Engineer: The target is an AI2M/AI1M-like HNH endonuclease domain-containing protein from Bacillota, possibly just one domain of it.

Target sequence: MIHKQKFYLKKPTLGLRLKNNKCEWCGKETNNLKVYQVKKLKDLIDEYAWHVFMKSINRKTLVVCNECFEKINNSNEE

Starting nanobody, numbered sequentially along the chain: QVQLQESGGGLVQAGGSLRLSCAASGSISSFYYMGWYRQAPGKQREFVAISIQYLNPYAGSVKGRFTISRDNAKNTVYLQMNSLEPEDTAVYYCNVAYDGRDYWGQGTQVTVSA

Co-folded model of the target and the binder:
Amino acid sequence: MIHKQKFYLKKPTLGLRLKNNKCEWCGKETNNLKVYQVKKLKDLIDEYAWHVFMKSINRKTLVVCNECFEKINNSNEE
Amino acid sequence: QVQLQESGGGLVQAGGSLRLSCAASGSISSFYYMGWYRQAPGKQREFVAISIQYLNPYAGSVKGRFTISRDNAKNTVYLQMNSLEPEDTAVYYCNVAYDGRDYWGQGTQVTVSA
Repeated sequence: MIHKQKFYLKKPTLGLRLKNNKCEWCGKETNNLKVYQVKKLKDLIDEYAWHVFMKSINRKTLVVCNECFEKINNSNEE
Repeated sequence: QVQLQESGGGLVQAGGSLRLSCAASGSISSFYYMGWYRQAPGKQREFVAISIQYLNPYAGSVKGRFTISRDNAKNTVYLQMNSLEPEDTAVYYCNVAYDGRDYWGQGTQVTVSA
């Protein structure tokens, strides 16, 4: 299933995603969201599920709750 | 609180197939993220497949051979594993990320003999 968003006009901006009040990883509803960002998608290897997910949606950002933000950053610092 | 129970592991010859099941407490249609990880002896736990927001990303080593799916009627997530190789031998864990927390099952052993 390739780019399923074809029928929903266009991808929301980062600002709109921040206003959704929902973590894109765990689904937690919160207005306290953080942006996880990577520099280049092509340099990511298939080591972490969130990197593979970001490549699949072709986005260098992931809007997540505090808990998921800390999990991702702590895991990546290895 | 989410509780997960895996089943379907076992011993299989290379080239064979297995289907793992993960039964969850609560409705799985409410979870953004459900995933499968595996851990072989002496190795770190690694990502295998996830079901997140209508997408099913796979680790490169299993892409094309493994399929993750959900059955809302049975409240169960599956991992269909085809063309199994000895390198797929590991304990397989079901995982849910929900409401800022991670939940894990106890694991099911998959052993692939040459």

Analyst: Nothing here is measured: every structure and every effect on binding is a model's prediction.

Engineer: Take Y32L+G100H. The binder's Y32, in CDR1, lies against the target loop at K22 and E24 through G27, while G100 in CDR3 grazes target C26, K28, C65 and E67. Should this design bind worse than the starting one?

Analyst: Yes, it is predicted to bind far worse, with no reliable placement on the target. Leucine may cover too little of the loop, or histidine may crowd the space glycine leaves open. The starting design remains the parent.

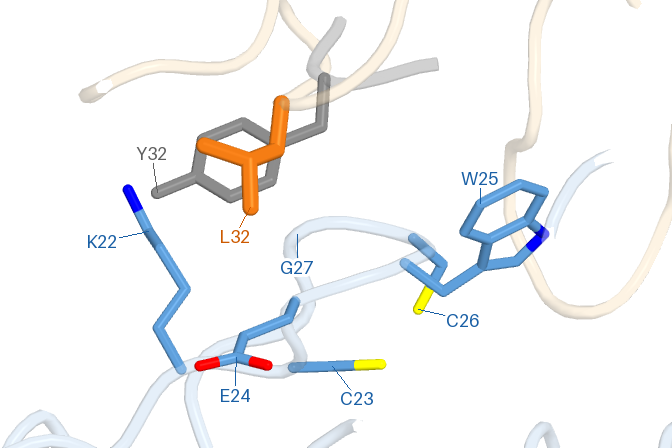
Y32L beside target K22 through G27, with the old side chain gray, the new one orange and target residues blue. Throughout, dashed lines are the polar contacts of just the one model drawn; the text goes by what most predictions agree on, which may be fewer bonds.

Engineer: Is L55Y+D99N favourable or unfavourable? L55 in CDR2 rests on F53 of a target helix, and D99 in CDR3 only brushes target C26 and K28.

Analyst: Favourable, by prediction, so this becomes the parent. Y55 keeps target F53 and reaches I57, while N99 stays marginal. The ring's wider coverage of a hydrophobic patch is a plausible cause, though removing the aspartate's charge could also contribute.

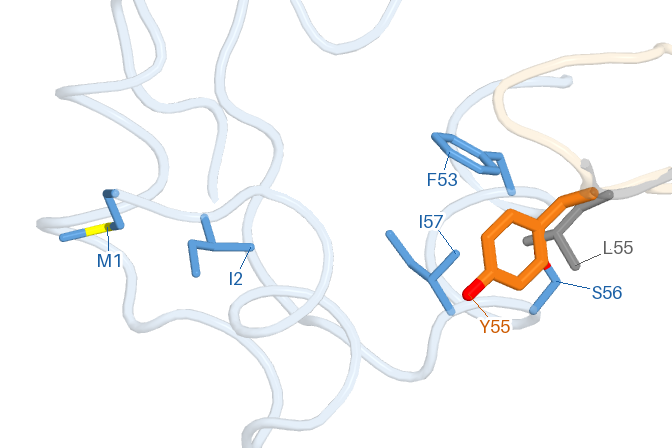
L55Y with target M1, I2, F53, S56 and I57.

Engineer: Which way does binding move with A97L+G100I? In CDR3, A97 sits against target C26, and G100 skims the same loop.

Analyst: Sharply downward in the model, which finds no convincing complex. Both mutations add bulk near target C26, and losing glycine also restricts the backbone, but their effects can't be separated.

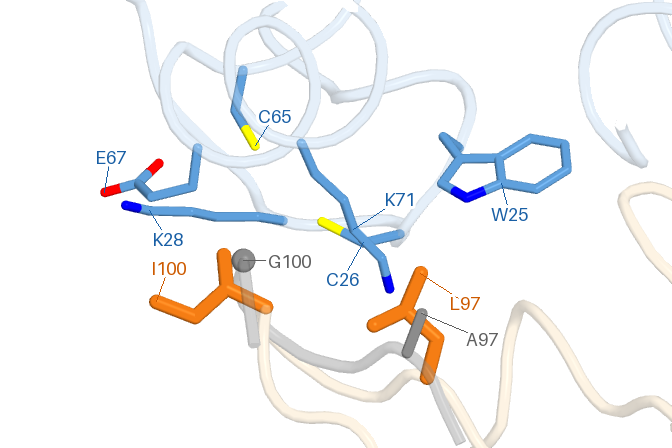
A97L+G100I with target W25, C26, K28, C65, E67 and K71.

Engineer: D102 in CDR3 forms a salt bridge with target K71. How does D102H bind compared with the parent?

Analyst: Far more weakly, the prediction says, and without a settled pose. Histidine is mostly uncharged at neutral pH, so it probably cannot replace the carboxylate opposite that lysine.

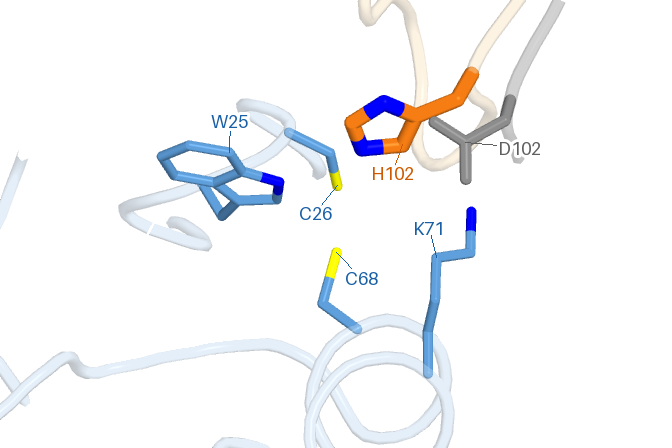
D102H with target W25, C26, C68 and K71.

Engineer: Should I50R+Y55T bind worse than the parent? In CDR2, I50 contacts target W25 and A49, and Y55 covers target F53 and I57.

Analyst: Yes, far worse is the expectation, and no dependable arrangement emerges. Arginine brings charge into a nonpolar contact, while threonine gives up the ring on the helix. Either could be responsible.

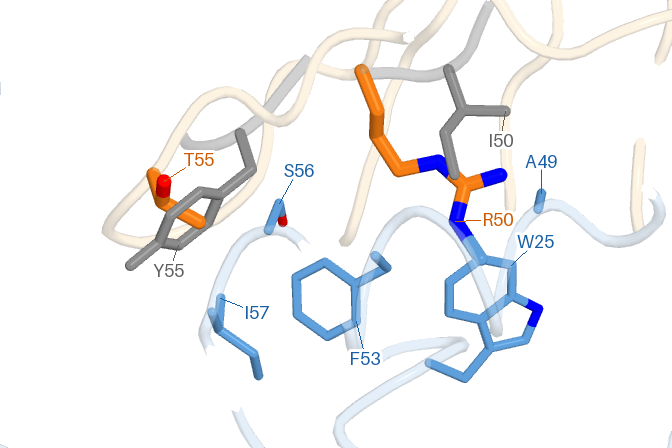
I50R+Y55T with target W25, A49, F53, S56 and I57.

Engineer: Is A97V alone favourable, given that the alanine touches target C26?

Analyst: It looks neutral in the prediction, so the parent stays. Valine meets the same cysteine and finds no new partner. There seems to be room for a little more bulk here.

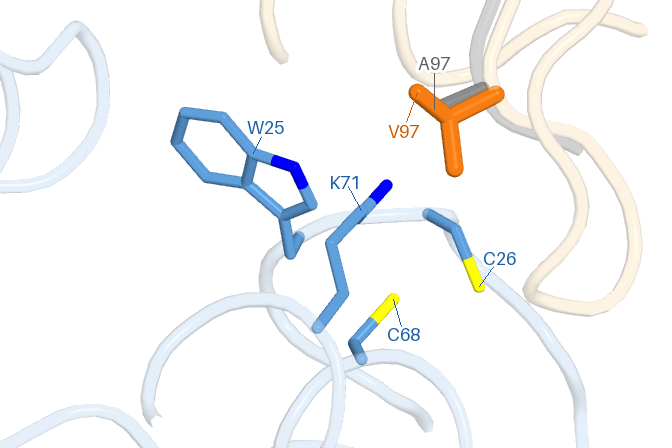
A97V with target W25, C26, C68 and K71.

Engineer: Y58, at the end of CDR2, has only a glancing contact with target V52. What direction does Y58S take?

Analyst: Upward: computed binding improves, and this is the new parent. Serine is just as peripheral, and the binder's P57 loses its contact with target F53, so the contacts don't explain the gain.

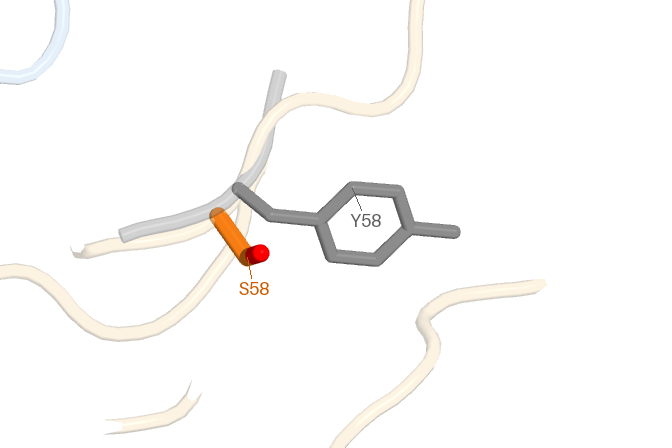
Y58S, with no target residue close enough to be drawn.

Engineer: How does P57F+A97L compare? P57 in CDR2 now leans on target V52, and A97 on target C26.

Analyst: It is modelled to bind about as the parent does, and isn't kept. F57 spreads over target W25, A49, V52 and F53, and L97 adds W25. The binder's Y32 and N99 gain contacts too, but its I50 loses target W25 and A49, and its Q53 loses a hydrogen bond to the target's E24 backbone. Gains and losses seem to cancel. Since leucine can fit at 97, G100I becomes the likelier culprit in A97L+G100I.

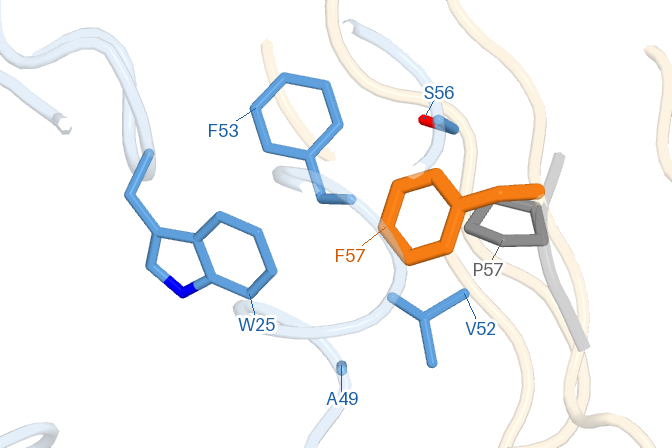
P57F with target W25, A49, V52, F53 and S56.

Engineer: Y55 lies across target F53, S56 and I57. Should Y55W bind worse?

Analyst: Yes, the model puts it below the parent. Tryptophan holds target F53 and I57 but lets go of S56. Tyrosine's shape or hydroxyl may suit this part of the helix better than a larger ring does.

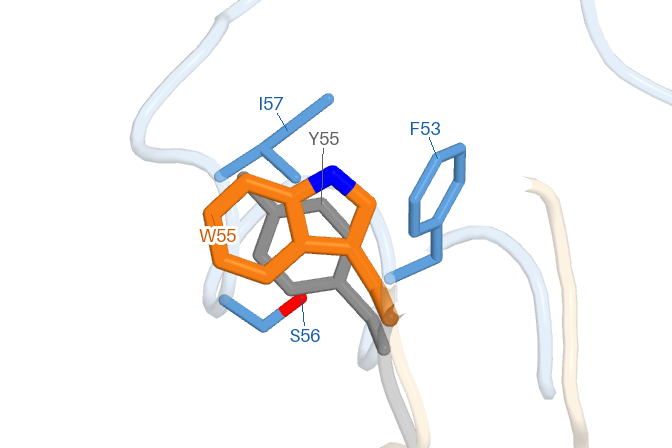
Y55W with target F53, S56 and I57.

Engineer: Y33 in CDR1 rests against target W25. Is Y33R favourable or unfavourable?

Analyst: It is predicted to be favourable and becomes the parent. Arginine still lies against W25 and adds a hydrogen bond to its backbone, and the binder's Y32 also picks up that tryptophan. A long side chain that both packs and donates a hydrogen bond apparently outweighs two losses: the binder's Q53 bond to target E24, and its A97 packing on target C26.

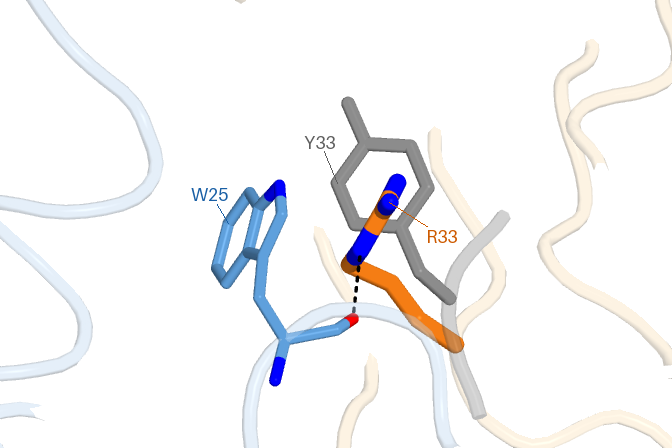
Y33R with target W25.

Engineer: Where does Q53W+A97V take binding? The binder's Q53, in CDR2, now has no stable partner, and A97 only grazes target C26.

Analyst: Upward, according to the model, and both mutations are carried forward. W53 settles against target E24, F53 and I57, linking the loop and the helix, and V97 restores contact with C26. The tryptophan may matter more, since A97V alone was neutral, but that was in a different parent.

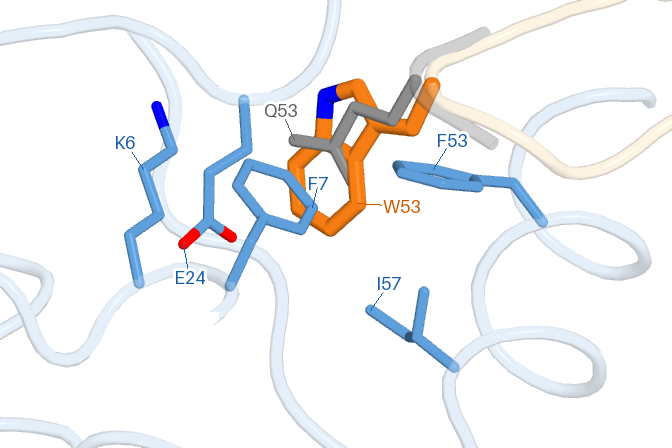
Q53W with target K6, F7, E24, F53 and I57.

Engineer: How does D102H bind in this parent, where the aspartate still pairs with target K71?

Analyst: Much more weakly again in the prediction, with no trustworthy pose. The gains in other positions don't compensate, which suggests the salt bridge is an anchor.

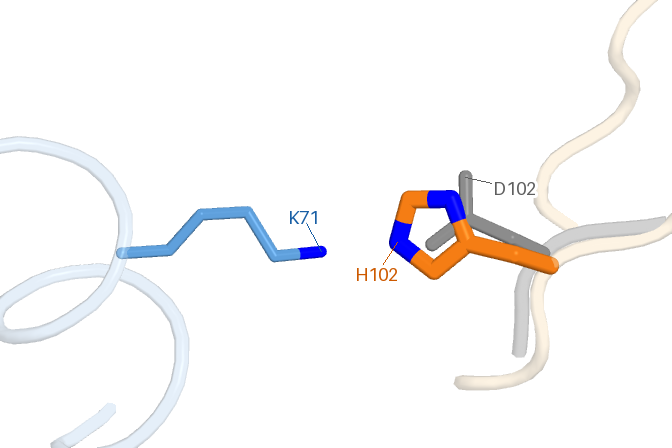
D102H with target K71, the variant laid onto the earlier design's pose.

Engineer: Should Y54W+Y55W bind worse? In CDR2, Y54 has no consistent target contact, and Y55 now sits on target S56 and I57.

Analyst: Yes, it is expected to be worse than the parent. W54 merely brushes target H3 and K4, and W55 keeps the tyrosine's partners. The contacts offer no clear cause, though the result agrees with Y55W alone.

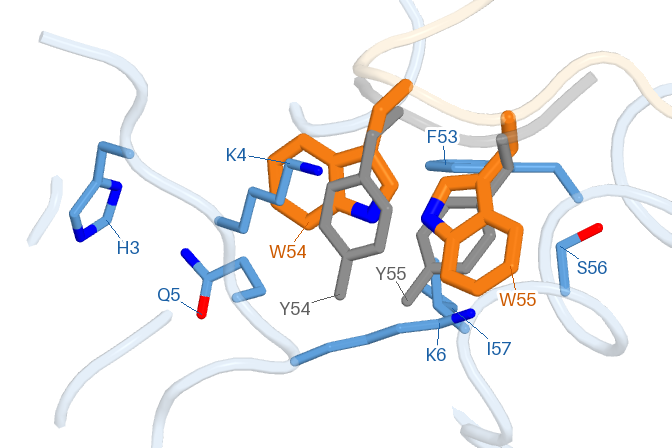
Y54W+Y55W with target H3, K4, Q5, K6, F53, S56 and I57.

Engineer: Is Y32R+I50T favourable? Y32 covers target K22 and E24 through G27, now with a hydrogen bond to the E24 backbone, and I50 touches target W25 and A49.

Analyst: It is strongly unfavourable in the model, which cannot place the binder with any certainty. Arginine would put a positive charge near target K22, and threonine offers less nonpolar surface, so both sites may suffer.

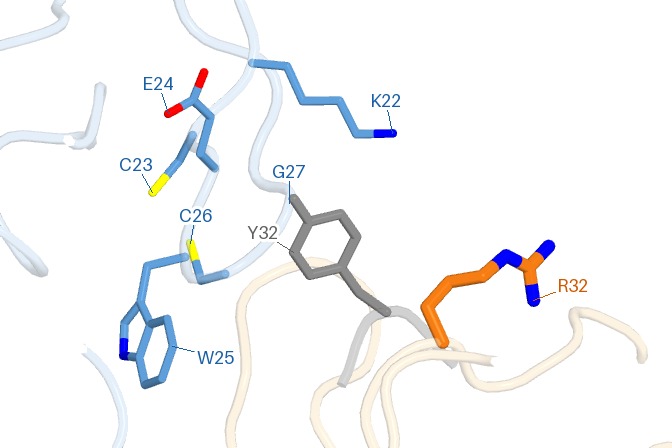
Y32R with target K22 through G27, the variant laid onto the earlier design's pose.

Engineer: Which direction for R33V+S58F? R33 lies against target W25 and bonds to its backbone, and S58 hardly reaches target V52.

Analyst: Steeply downward, as computed, and the binder shifts. V33 touches W25 without the hydrogen bond, while F58 meets target V52, F53 and S56. CDR3 gains contacts, including a backbone bond from N99 to target C26, but Y32 loses its bond to target E24, and W53 leaves target E24 and F53. The new contacts seem a poor exchange. Each mutation undoes the chemistry of an earlier gain, so either may contribute.

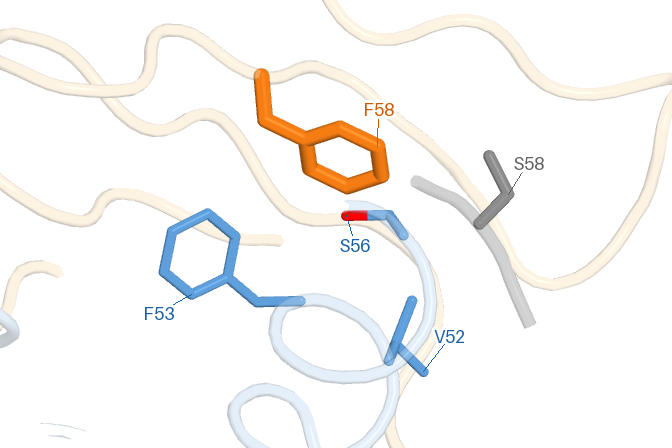
S58F with target V52, F53 and S56, the old binder laid onto the new pose.

Engineer: How does Y32R alone compare, replacing the tyrosine that spans the target loop and bonds to E24?

Analyst: It is predicted to bind more weakly. Arginine keeps only target C26 and G27 and sits near the like charge of K22, while the binder's W53 loses target E24. Reduced coverage and repulsion probably both count. The drop is milder than with Y32R+I50T, suggesting that I50T adds harm there.

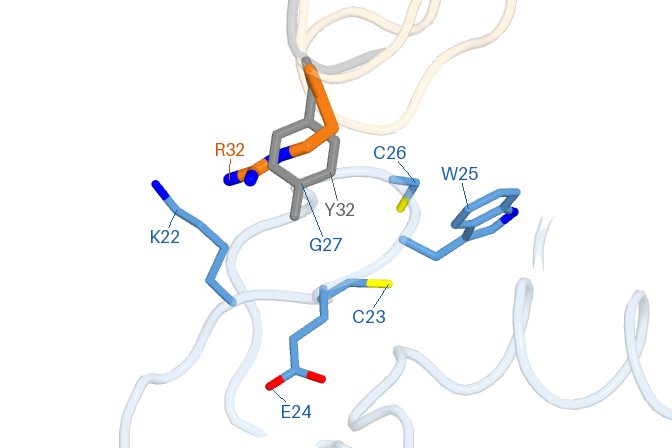
Y32R with target K22 through G27.

Engineer: Should Y55P bind worse, with the tyrosine resting on target S56 and I57?

Analyst: Yes, far worse by prediction, and the binder moves. Proline scarcely reaches target F53. The binder's I50 picks up that residue, but its W53 loses target E24, F53 and I57. Proline removes the aromatic ring and constrains the backbone, which may dislodge the neighbouring part of CDR2.

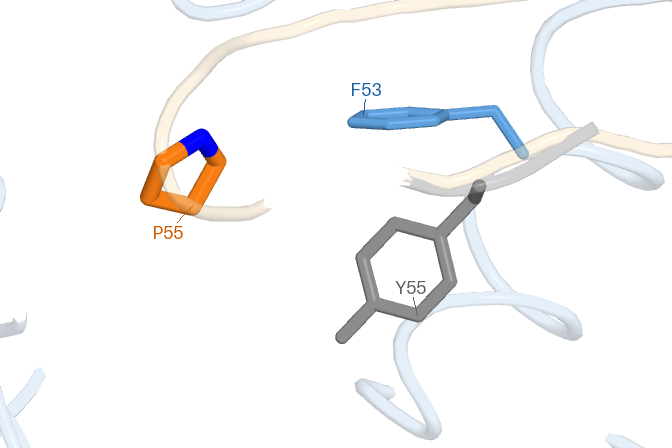
Y55P with target F53, the old binder laid onto the new pose.

Engineer: I52 in CDR2 contacts target W25 and F53. Is I52H favourable or unfavourable?

Analyst: Neither; the prediction is neutral, and the parent stays. Histidine keeps both aromatic partners and bonds to the target's E24 backbone, while the binder's Y32 switches its bond from target E24 to C23. The added bond may just offset the cost of burying a more polar group.

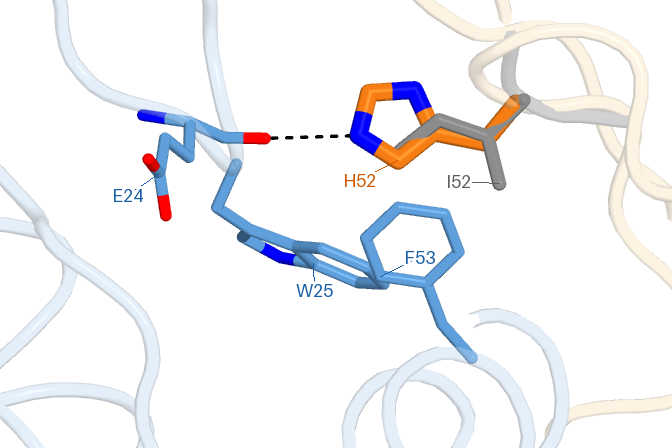
I52H with target E24, W25 and F53.

Engineer: Which way does Y32V go? The parent's tyrosine covers target K22 and E24 through G27 and bonds to the E24 backbone.

Analyst: Downward: modelled binding deteriorates. Valine reaches only target C26 and G27. The binder's W53 gains a bond to the target's E24 backbone but loses its packing against E24 and I57. Since uncharged valine also falls short, lost coverage of the loop is the likely common problem at 32.

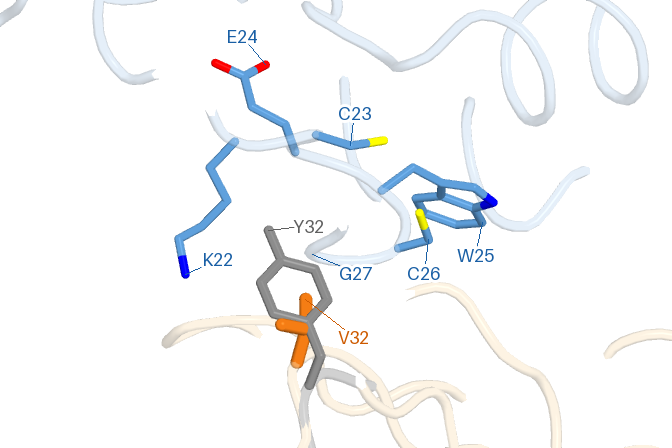
Y32V with target K22 through G27.

Engineer: Which design is best overall?

Analyst: The one carrying Y33R+Q53W+L55Y+Y58S+A97V+D99N. It is predicted to bind far better than the start, and its interface is modelled with confidence.

Its sequence: QVQLQESGGGLVQAGGSLRLSCAASGSISSFYRMGWYRQAPGKQREFVAISIWYYNPSAGSVKGRFTISRDNAKNTVYLQMNSLEPEDTAVYYCNVVYNGRDYWGQGTQVTVSA

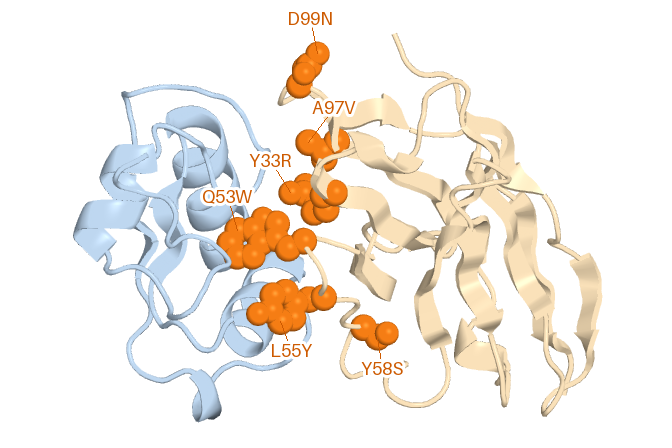
The whole final complex, with the target pale blue, the binder pale orange and the side chains that differ from the start as orange spheres.

Engineer: What does this target want from a binder?

Analyst: The predictions favor covering the target's K22 to G27 loop and its helix from A49 to I57, with a negative charge opposite K71. On the binder, that means tyrosine at 32 and arginine at 33, each packing against the loop and bonding to its backbone, and aspartate at 102 for the salt bridge.

In CDR2 they favor tryptophan at 53 spanning loop and helix, tyrosine at 55 on the helix, and nonpolar I50 against target W25 and A49, though those preferences rest partly on paired mutations. Position 52 accepts isoleucine or histidine, 97 tolerates modest aliphatic side chains, and 58 does better with serine than tyrosine. The binder's framework also contributes, with F47 against target Y48, A49 and V52 and a backbone bond from G60 to target D46, but neither position is varied.

The predictions argue against arginine or small aliphatic residues at 32, tryptophan or proline at 55, and losing the charge at 102. Polar residues at 50 and bulk at 100 are also suspect, though seen only in combination. Extra contacts appear to help only when they don't displace those that already hold the loop and helix.